# Nanobody mutants against a putative pterin-4-alpha-carbinolamine dehydratase

The target is a putative pterin-4-alpha-carbinolamine dehydratase from Actinomycetes.

Target sequence: MSEKLTDQQVLDAGLTGWATHDDALHVRFDTGDFAKALALVDAIGAVAEELNHHPDLELGWGRVEVHLTSHDVGGITGRDLTLARRIDELATEAGVRASP

Starting nanobody, numbered sequentially along the chain: QVQLQESGGGLVQAGGSLRLSCTTSGRTGSIEVESWFRQAPGEEREFVGAIRRSSGSTYYADSVKGRFTISRDNAKNTFYLQMNSLKTEDTAVYYCAAGFLEGARRAQDYFYWGQGTQVTVSS

Structure prediction before any mutation:
Amino acid sequence: MSEKLTDQQVLDAGLTGWATHDDALHVRFDTGDFAKALALVDAIGAVAEELNHHPDLELGWGRVEVHLTSHDVGGITGRDLTLARRIDELATEAGVRASP
Amino acid sequence: QVQLQESGGGLVQAGGSLRLSCTTSGRTGSIEVESWFRQAPGEEREFVGAIRRSSGSTYYADSVKGRFTISRDNAKNTFYLQMNSLKTEDTAVYYCAAGFLEGARRAQDYFYWGQGTQVTVSS
Repeated sequence: MSEKLTDQQVLDAGLTGWATHDDALHVRFDTGDFAKALALVDAIGAVAEELNHHPDLELGWGRVEVHLTSHDVGGITGRDLTLARRIDELATEAGVRASP
Repeated sequence: QVQLQESGGGLVQAGGSLRLSCTTSGRTGSIEVESWFRQAPGEEREFVGAIRRSSGSTYYADSVKGRFTISRDNAKNTFYLQMNSLKTEDTAVYYCAAGFLEGARRAQDYFYWGQGTQVTVSS
């Protein structure tokens, strides 16, 4: 069973571009067009299946928003941090940046 | 905050043995896996082996399997890398690491790292 992390533990993970609020991690990626946004969502989905941990995703024109939390503990766990770092890798490979 | 510190590195002749220690401190209750990596000059960090906190079971890179053994002393918050039958190819800086994904082998899946300890195997 995963343990809910403190705010400091989440900060120490160094997830630049991710915001922490409402017991969840949040990020928005600007992709420039819908095709890139859809491709990023597909890549995130594949990693989520691999890790058996799934985000909430919002797909729009030129944009992907990601929300991560662990519902079983009502907060952020190591599973969320792991998935967030994998998502950052995918965004980097795609040449996509997080936006404020 | 989780802090890791390696010790036990040094110079050893080929065929010899060496034991590394990694002491973990801070808020360690969330850690699921503890591992060793190594990096030779000009190379990327290479997975060596890991121990799962939940079960104590271990897994290793093929290059060290049968020669290296990982164990943990829960009372001391310390885990070890016992290196036997050392080869010159084992020369590297060794790092201990900790993370949240049991079974992880990629450095990117580990969140906390030690400073590294040099192991040099001479012929």

All structures and binding outcomes here are computed predictions, and none has been measured.

## CDR3 positions 101 and 106, and the CDR1 backbone

Leu101→Arg, in the nanobody's CDR3, greatly reduces predicted binding compared with the starting design, which remains the parent. The leucine lies against target Leu51 and Thr82, whereas the arginine mutant cannot be placed reliably on the target. A long, charged side chain probably suits this largely nonpolar contact poorly.

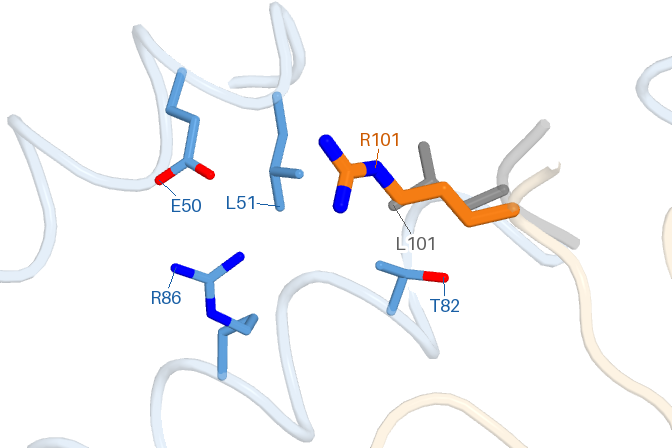
Leu101→Arg is shown with the old side chain in gray, the new one in orange, and target Glu50, Leu51, Thr82 and Arg86 in blue. These views use one predicted model apiece and draw its polar contacts as dashes; a bond that most other predictions lack is treated as absent in the text.

With Ser30→Gly in CDR1, predicted affinity increases, and this mutant becomes the parent. The serine's hydrogen bond to target Gln9 gives way to one from the Gly30 backbone to target Glu3, while the backbone of neighboring Gly29 takes over Gln9. Glycine's flexibility may let the loop present its main chain to both partners.

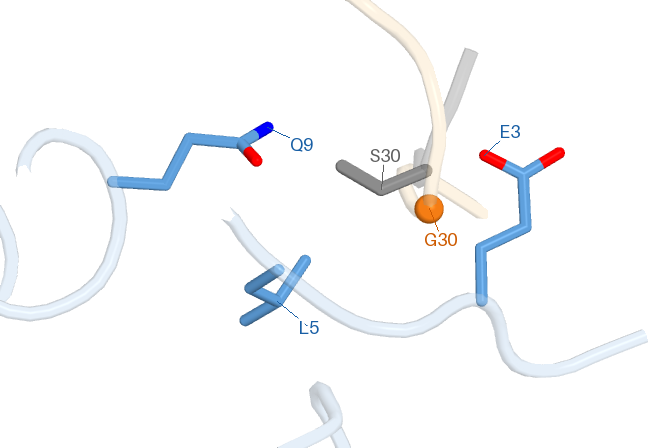
Ser30→Gly is shown with target Glu3, Leu5 and Gln9.

Arg106→Lys in CDR3 leaves predicted binding essentially unchanged, and the arginine is kept. Lysine trades a salt bridge with target Glu89 for one with Glu50, staying near the like charge of target Arg86. Elsewhere, nanobody Arg27 gains contact with target Gln8 and a salt bridge to Asp12, nanobody Glu32 hydrogen-bonds to target Ser2, and nanobody Leu101 leaves target Leu51. These gains and losses appear to balance.

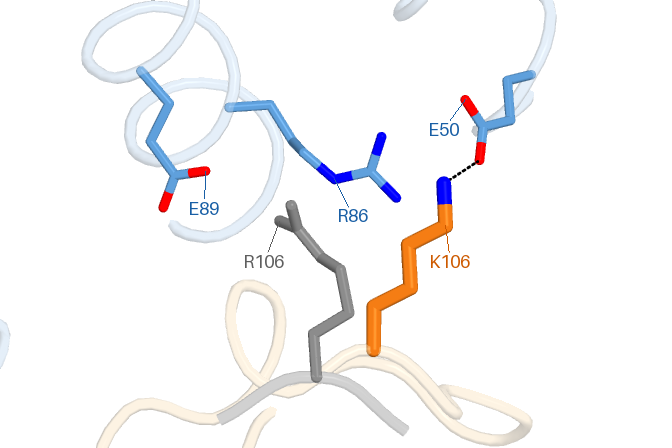
Arg106→Lys is shown beside target Glu50, Arg86 and Glu89.

The Leu101→Val mutant is predicted to bind worse than the parent and is dropped. Valine still meets target Thr82 and picks up Arg79, but it loses Leu51. Hydrophobic character alone seems insufficient here, with leucine's extra length probably needed to reach Leu51.

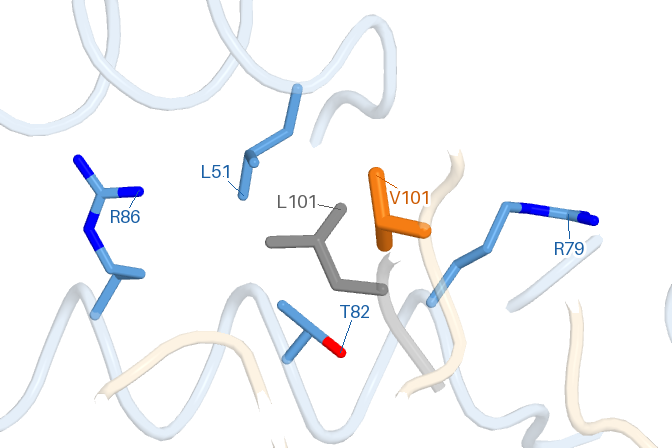
Leu101→Val is shown among target Leu51, Arg79, Thr82 and Arg86.

## Contacts at target Gln9 and along the Gly78–Glu89 helix

Arg27→Thr/Phe100→Tyr outperforms the parent in silico, and both mutations are carried forward. In CDR1, Arg27 only grazes target Thr6 and Gln9, while Thr27 rests against Gln9 and hydrogen-bonds to it through the backbone. In CDR3, Tyr100 covers target Gly78 and Leu81 just as phenylalanine does. The visible change is in CDR1, but this mutant cannot separate the two contributions.

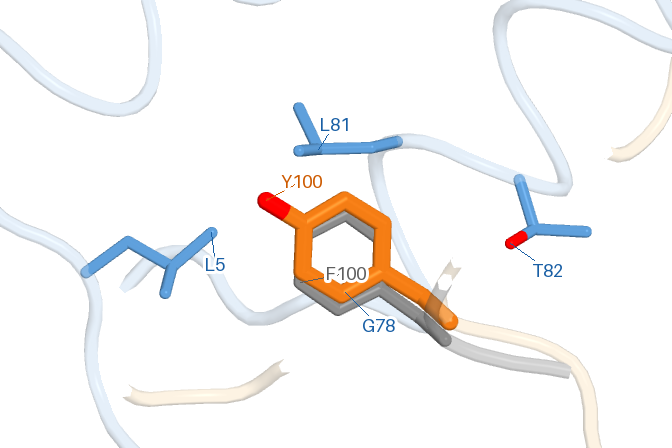
Phe100→Tyr is shown with target Leu5, Gly78, Leu81 and Thr82.

Gln108→Ile in CDR3 improves predicted binding and joins the parent. Isoleucine keeps the backbone hydrogen bond to target Arg85 and the contact with Glu89, and adds packing against Arg85, although nanobody Arg106 stops leaning on target Arg86. Charged residues have nonpolar stems, and a branched hydrocarbon plausibly fits against them better than a polar amide does.

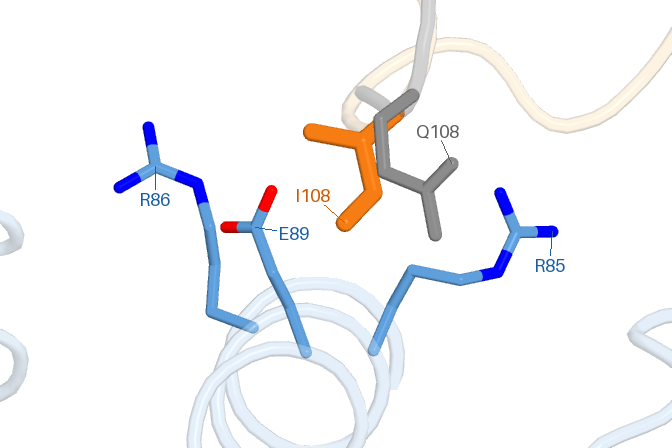
Gln108→Ile is shown next to target Arg85, Arg86 and Glu89.

With Phe111→Tyr in CDR3, predicted affinity decreases sharply, so phenylalanine stays. Its ring sits among target Ala13, Leu81, Thr82 and Arg85, spanning two helices. Tyrosine gains a hydrogen bond to the Leu81 backbone but loses the contact with Thr82. The new bond apparently does not repay the cost of fitting a hydroxyl into this snug site.

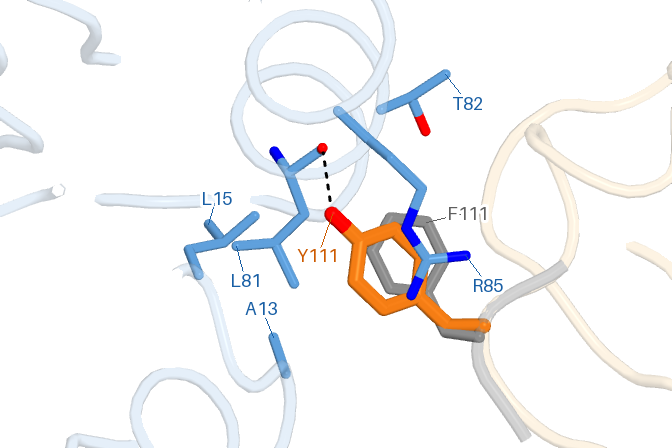
Phe111→Tyr is shown among target Ala13, Leu15, Leu81, Thr82 and Arg85.

Tyr100→His underperforms in silico and is not kept. In the current parent, Tyr100 reaches target Leu5 as well as Gly78 and Leu81, and histidine retains only the latter pair. A smaller, more polar ring probably covers this nonpolar surface less well.

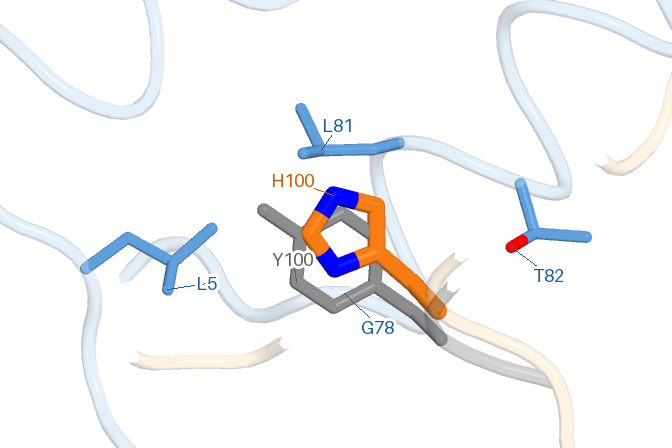
Tyr100→His is shown with target Leu5, Gly78, Leu81 and Thr82.

## CDR1 and CDR3 in combination

For Glu32→Phe/Asp109→Tyr, predicted binding is greatly reduced, and the parent stands. Glu32 in CDR1 only brushes target Met1 and Ser2, while Asp109 in CDR3 forms a salt bridge with target Arg86. The mutant yields no dependable model of the complex. Losing the salt bridge is a plausible cause, especially with nanobody Arg106 also near Arg86, but the new ring at position 32 may contribute.

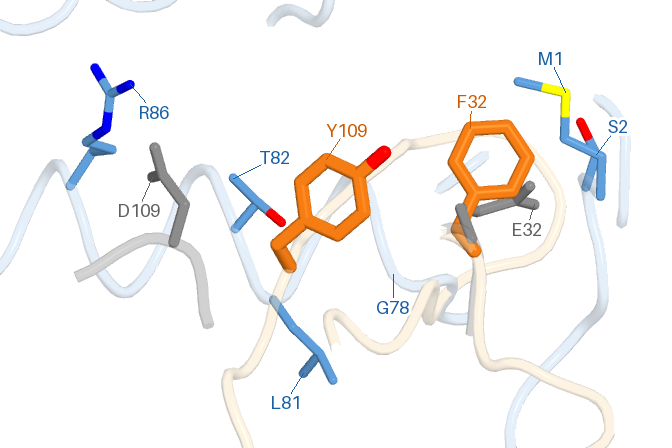
Glu32→Phe/Asp109→Tyr is overlaid on the parent's pose, with target Met1, Ser2, Gly78, Leu81, Thr82 and Arg86.

Gly29→Ser/Tyr100→Phe is predicted to bind about as well as the parent, which is retained. Serine preserves the backbone hydrogen bond to target Gln9. Phenylalanine stays on target Gly78 and Leu81 but no longer reaches Leu5. Unless the mutations offset each other, neither the tyrosine hydroxyl nor the Leu5 contact matters much, which suggests that histidine's drawback lies in the ring itself.

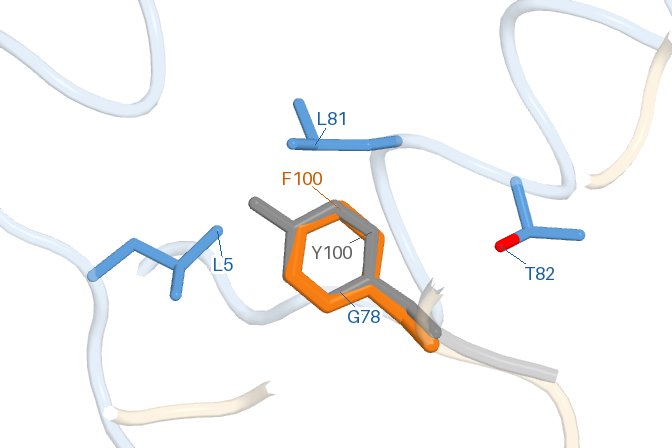
Tyr100→Phe is shown beside target Leu5, Gly78, Leu81 and Thr82.

Thr27→Arg/Phe111→Leu underperforms the parent by a wide margin in silico and is discarded. Thr27 makes only marginal contact with target Gln9 in this parent, whereas arginine lies against Gln8 and Gln9 and forms a salt bridge with Asp12. Leu111, however, loses target Ala13, Leu81 and Thr82 and keeps only Arg85, and the backbone bond from nanobody Ile108 to Arg85 disappears. An underfilled site at position 111 is the likelier explanation, though the mutations are not isolated.

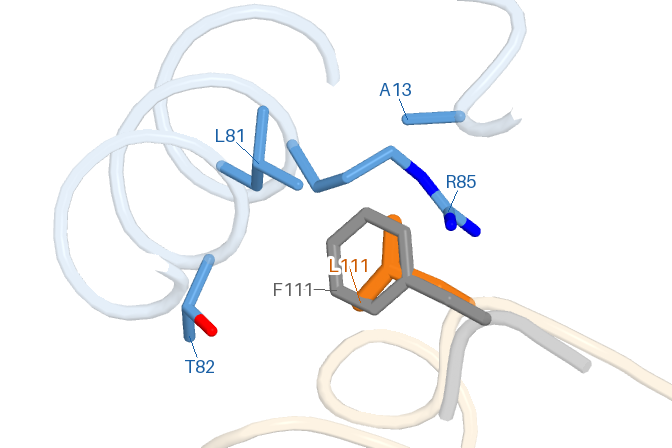
Phe111→Leu is shown among target Ala13, Leu81, Thr82 and Arg85.

With Glu32→Tyr/Tyr110→Val, predicted affinity decreases steeply, and neither mutation is kept. Both original residues make only glancing contact with the target. In the mutant, Tyr32 settles against target Met1 and the Val110 backbone hydrogen-bonds to target Arg85. These contacts do not explain the loss, which could come from either mutation.

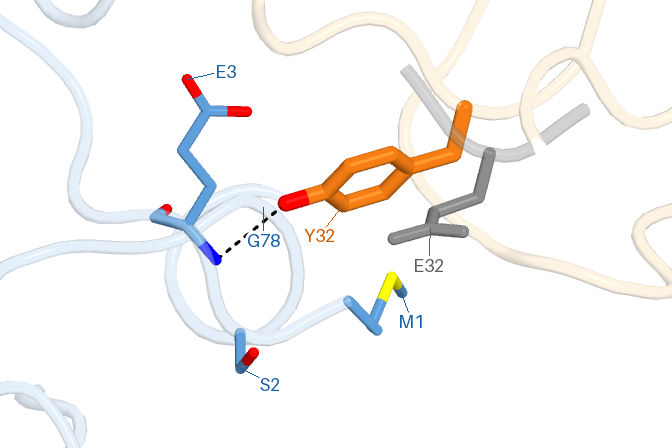
Glu32→Tyr is shown with target Met1, Ser2, Glu3 and Gly78.

## The CDR3 aromatic positions and CDR1 position 29

The Phe111→Arg mutant is predicted to bind far worse and is set aside. The parent's ring contacts target Ala13, Leu81, Thr82 and Arg85, but with arginine the nanobody's placement becomes uncertain. The mutation would put a positive charge into a mostly nonpolar site beside target Arg85, which is probably unfavorable on both counts.

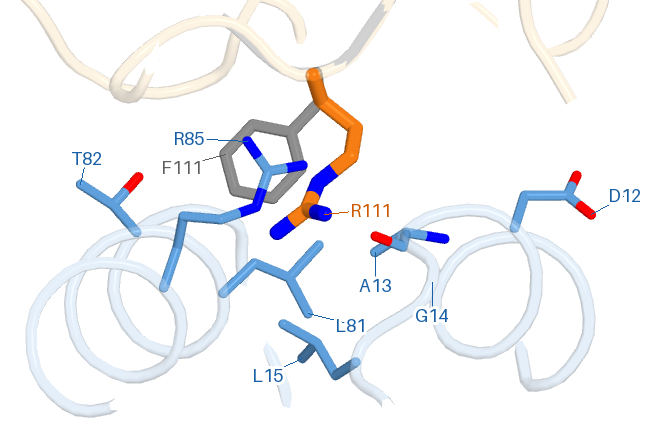
Phe111→Arg is overlaid on the parent's pose, with target residues including Asp12, Ala13, Leu81, Thr82 and Arg85.

Tyr110→Glu strongly reduces predicted binding, so tyrosine remains. Tyr110 only skims target Arg85, and no reliable bound arrangement emerges for the mutant, so direct contacts offer little explanation. The ring may support the shape of CDR3, which would also fit the result for the mutant carrying Val110.

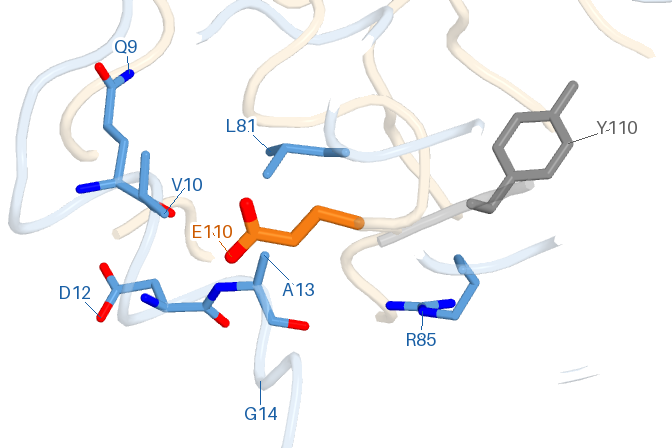
Tyr110→Glu is overlaid on the parent's pose, with target residues including Gln9, Asp12, Ala13, Leu81 and Arg85.

For Phe111→Trp, predicted affinity decreases, and the parent is kept. Tryptophan preserves the contacts with target Ala13, Leu81, Thr82 and Arg85 and adds a hydrogen bond to Thr82, while nanobody Leu101 gains target Arg79. However, nanobody Gly29 loses its bond to target Gln9, and Tyr100 comes off target Leu81. The larger ring seems to fill the site at the price of shifting other parts of the nanobody.

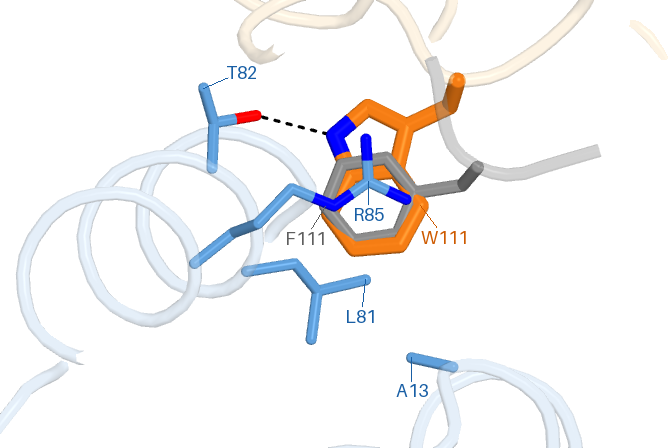
Phe111→Trp is shown among target Ala13, Leu81, Thr82 and Arg85.

Tyr100→Trp/Arg106→Lys underperforms in silico and is not carried forward. Trp100 still covers target Leu5, Gly78 and Leu81, while Lys106 loses the salt bridge to target Glu89 and remains near Arg86. Nanobody Ile108 gains contact with target Arg86, but Gly29 loses its bond to target Gln9. Since lysine alone is neutral in an earlier parent, tryptophan's bulk may be responsible, although the lost salt bridge could also matter here.

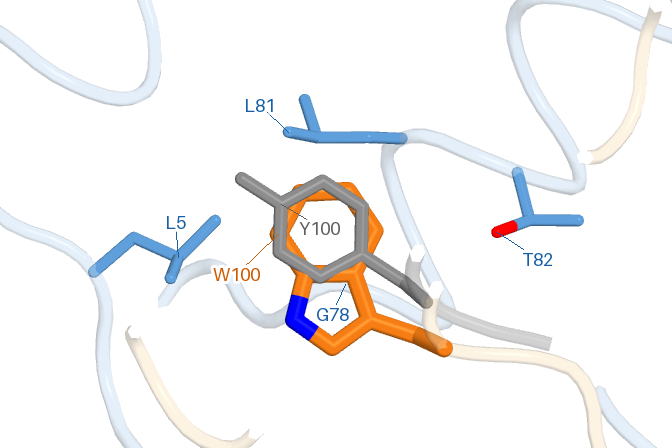
Tyr100→Trp is shown with target Leu5, Gly78, Leu81 and Thr82.

Gly29→Ala leaves predicted binding about the same, and glycine is retained. Alanine makes the same backbone hydrogen bond to target Gln9. As with serine, a small side chain appears to be tolerated because the interaction runs through the main chain.

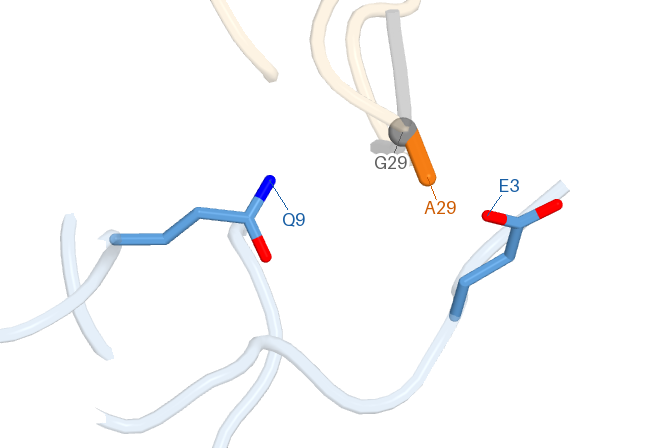
Gly29→Ala is shown beside target Glu3 and Gln9.

## The whole interface

The best design overall carries Arg27→Thr/Ser30→Gly/Phe100→Tyr/Gln108→Ile. It is predicted to bind far better than the starting nanobody, and its interface is modelled with confidence.

Final sequence: QVQLQESGGGLVQAGGSLRLSCTTSGTTGGIEVESWFRQAPGEEREFVGAIRRSSGSTYYADSVKGRFTISRDNAKNTFYLQMNSLKTEDTAVYYCAAGYLEGARRAIDYFYWGQGTQVTVSS

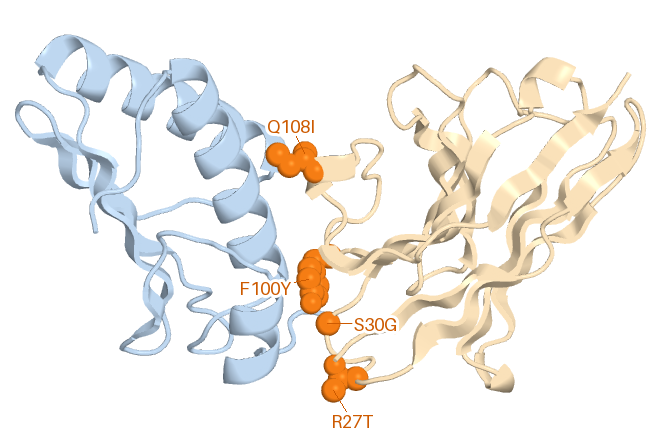
The final complex is shown with the target in pale blue, the nanobody in pale orange, and the side chains that differ from the start as orange spheres.

The predictions favor a CDR3 that lays closely sized, largely nonpolar side chains along the target helix from Gly78 to Glu89. Nanobody position 111 calls for phenylalanine among target Ala13, Leu81, Thr82 and Arg85. Position 100 suits tyrosine or phenylalanine over target Gly78 and Leu81, position 101 leucine against Leu51 and Thr82, and position 108 isoleucine against Arg85 and Glu89.

Around this core, the favored design pairs nanobody Asp109 with target Arg86 and nanobody Arg106 with target Glu89, and it keeps Tyr110 despite its slight contact. CDR1 contributes backbone hydrogen bonds to target Glu3 and Gln9, with glycine preferred at position 30 and small residues accepted at 29.

The predictions argue against arginine at 101 or 111, glutamate at 110, a shorter side chain at 101, histidine at 100, and a hydroxylated or enlarged ring at 111. Leucine at 111, tryptophan at 100, valine at 110 and aromatic residues at 32 or 109 are also suspect, though seen only in double mutants. At this site, an added hydrogen bond or salt bridge is no assurance of higher predicted affinity when the nonpolar fit suffers.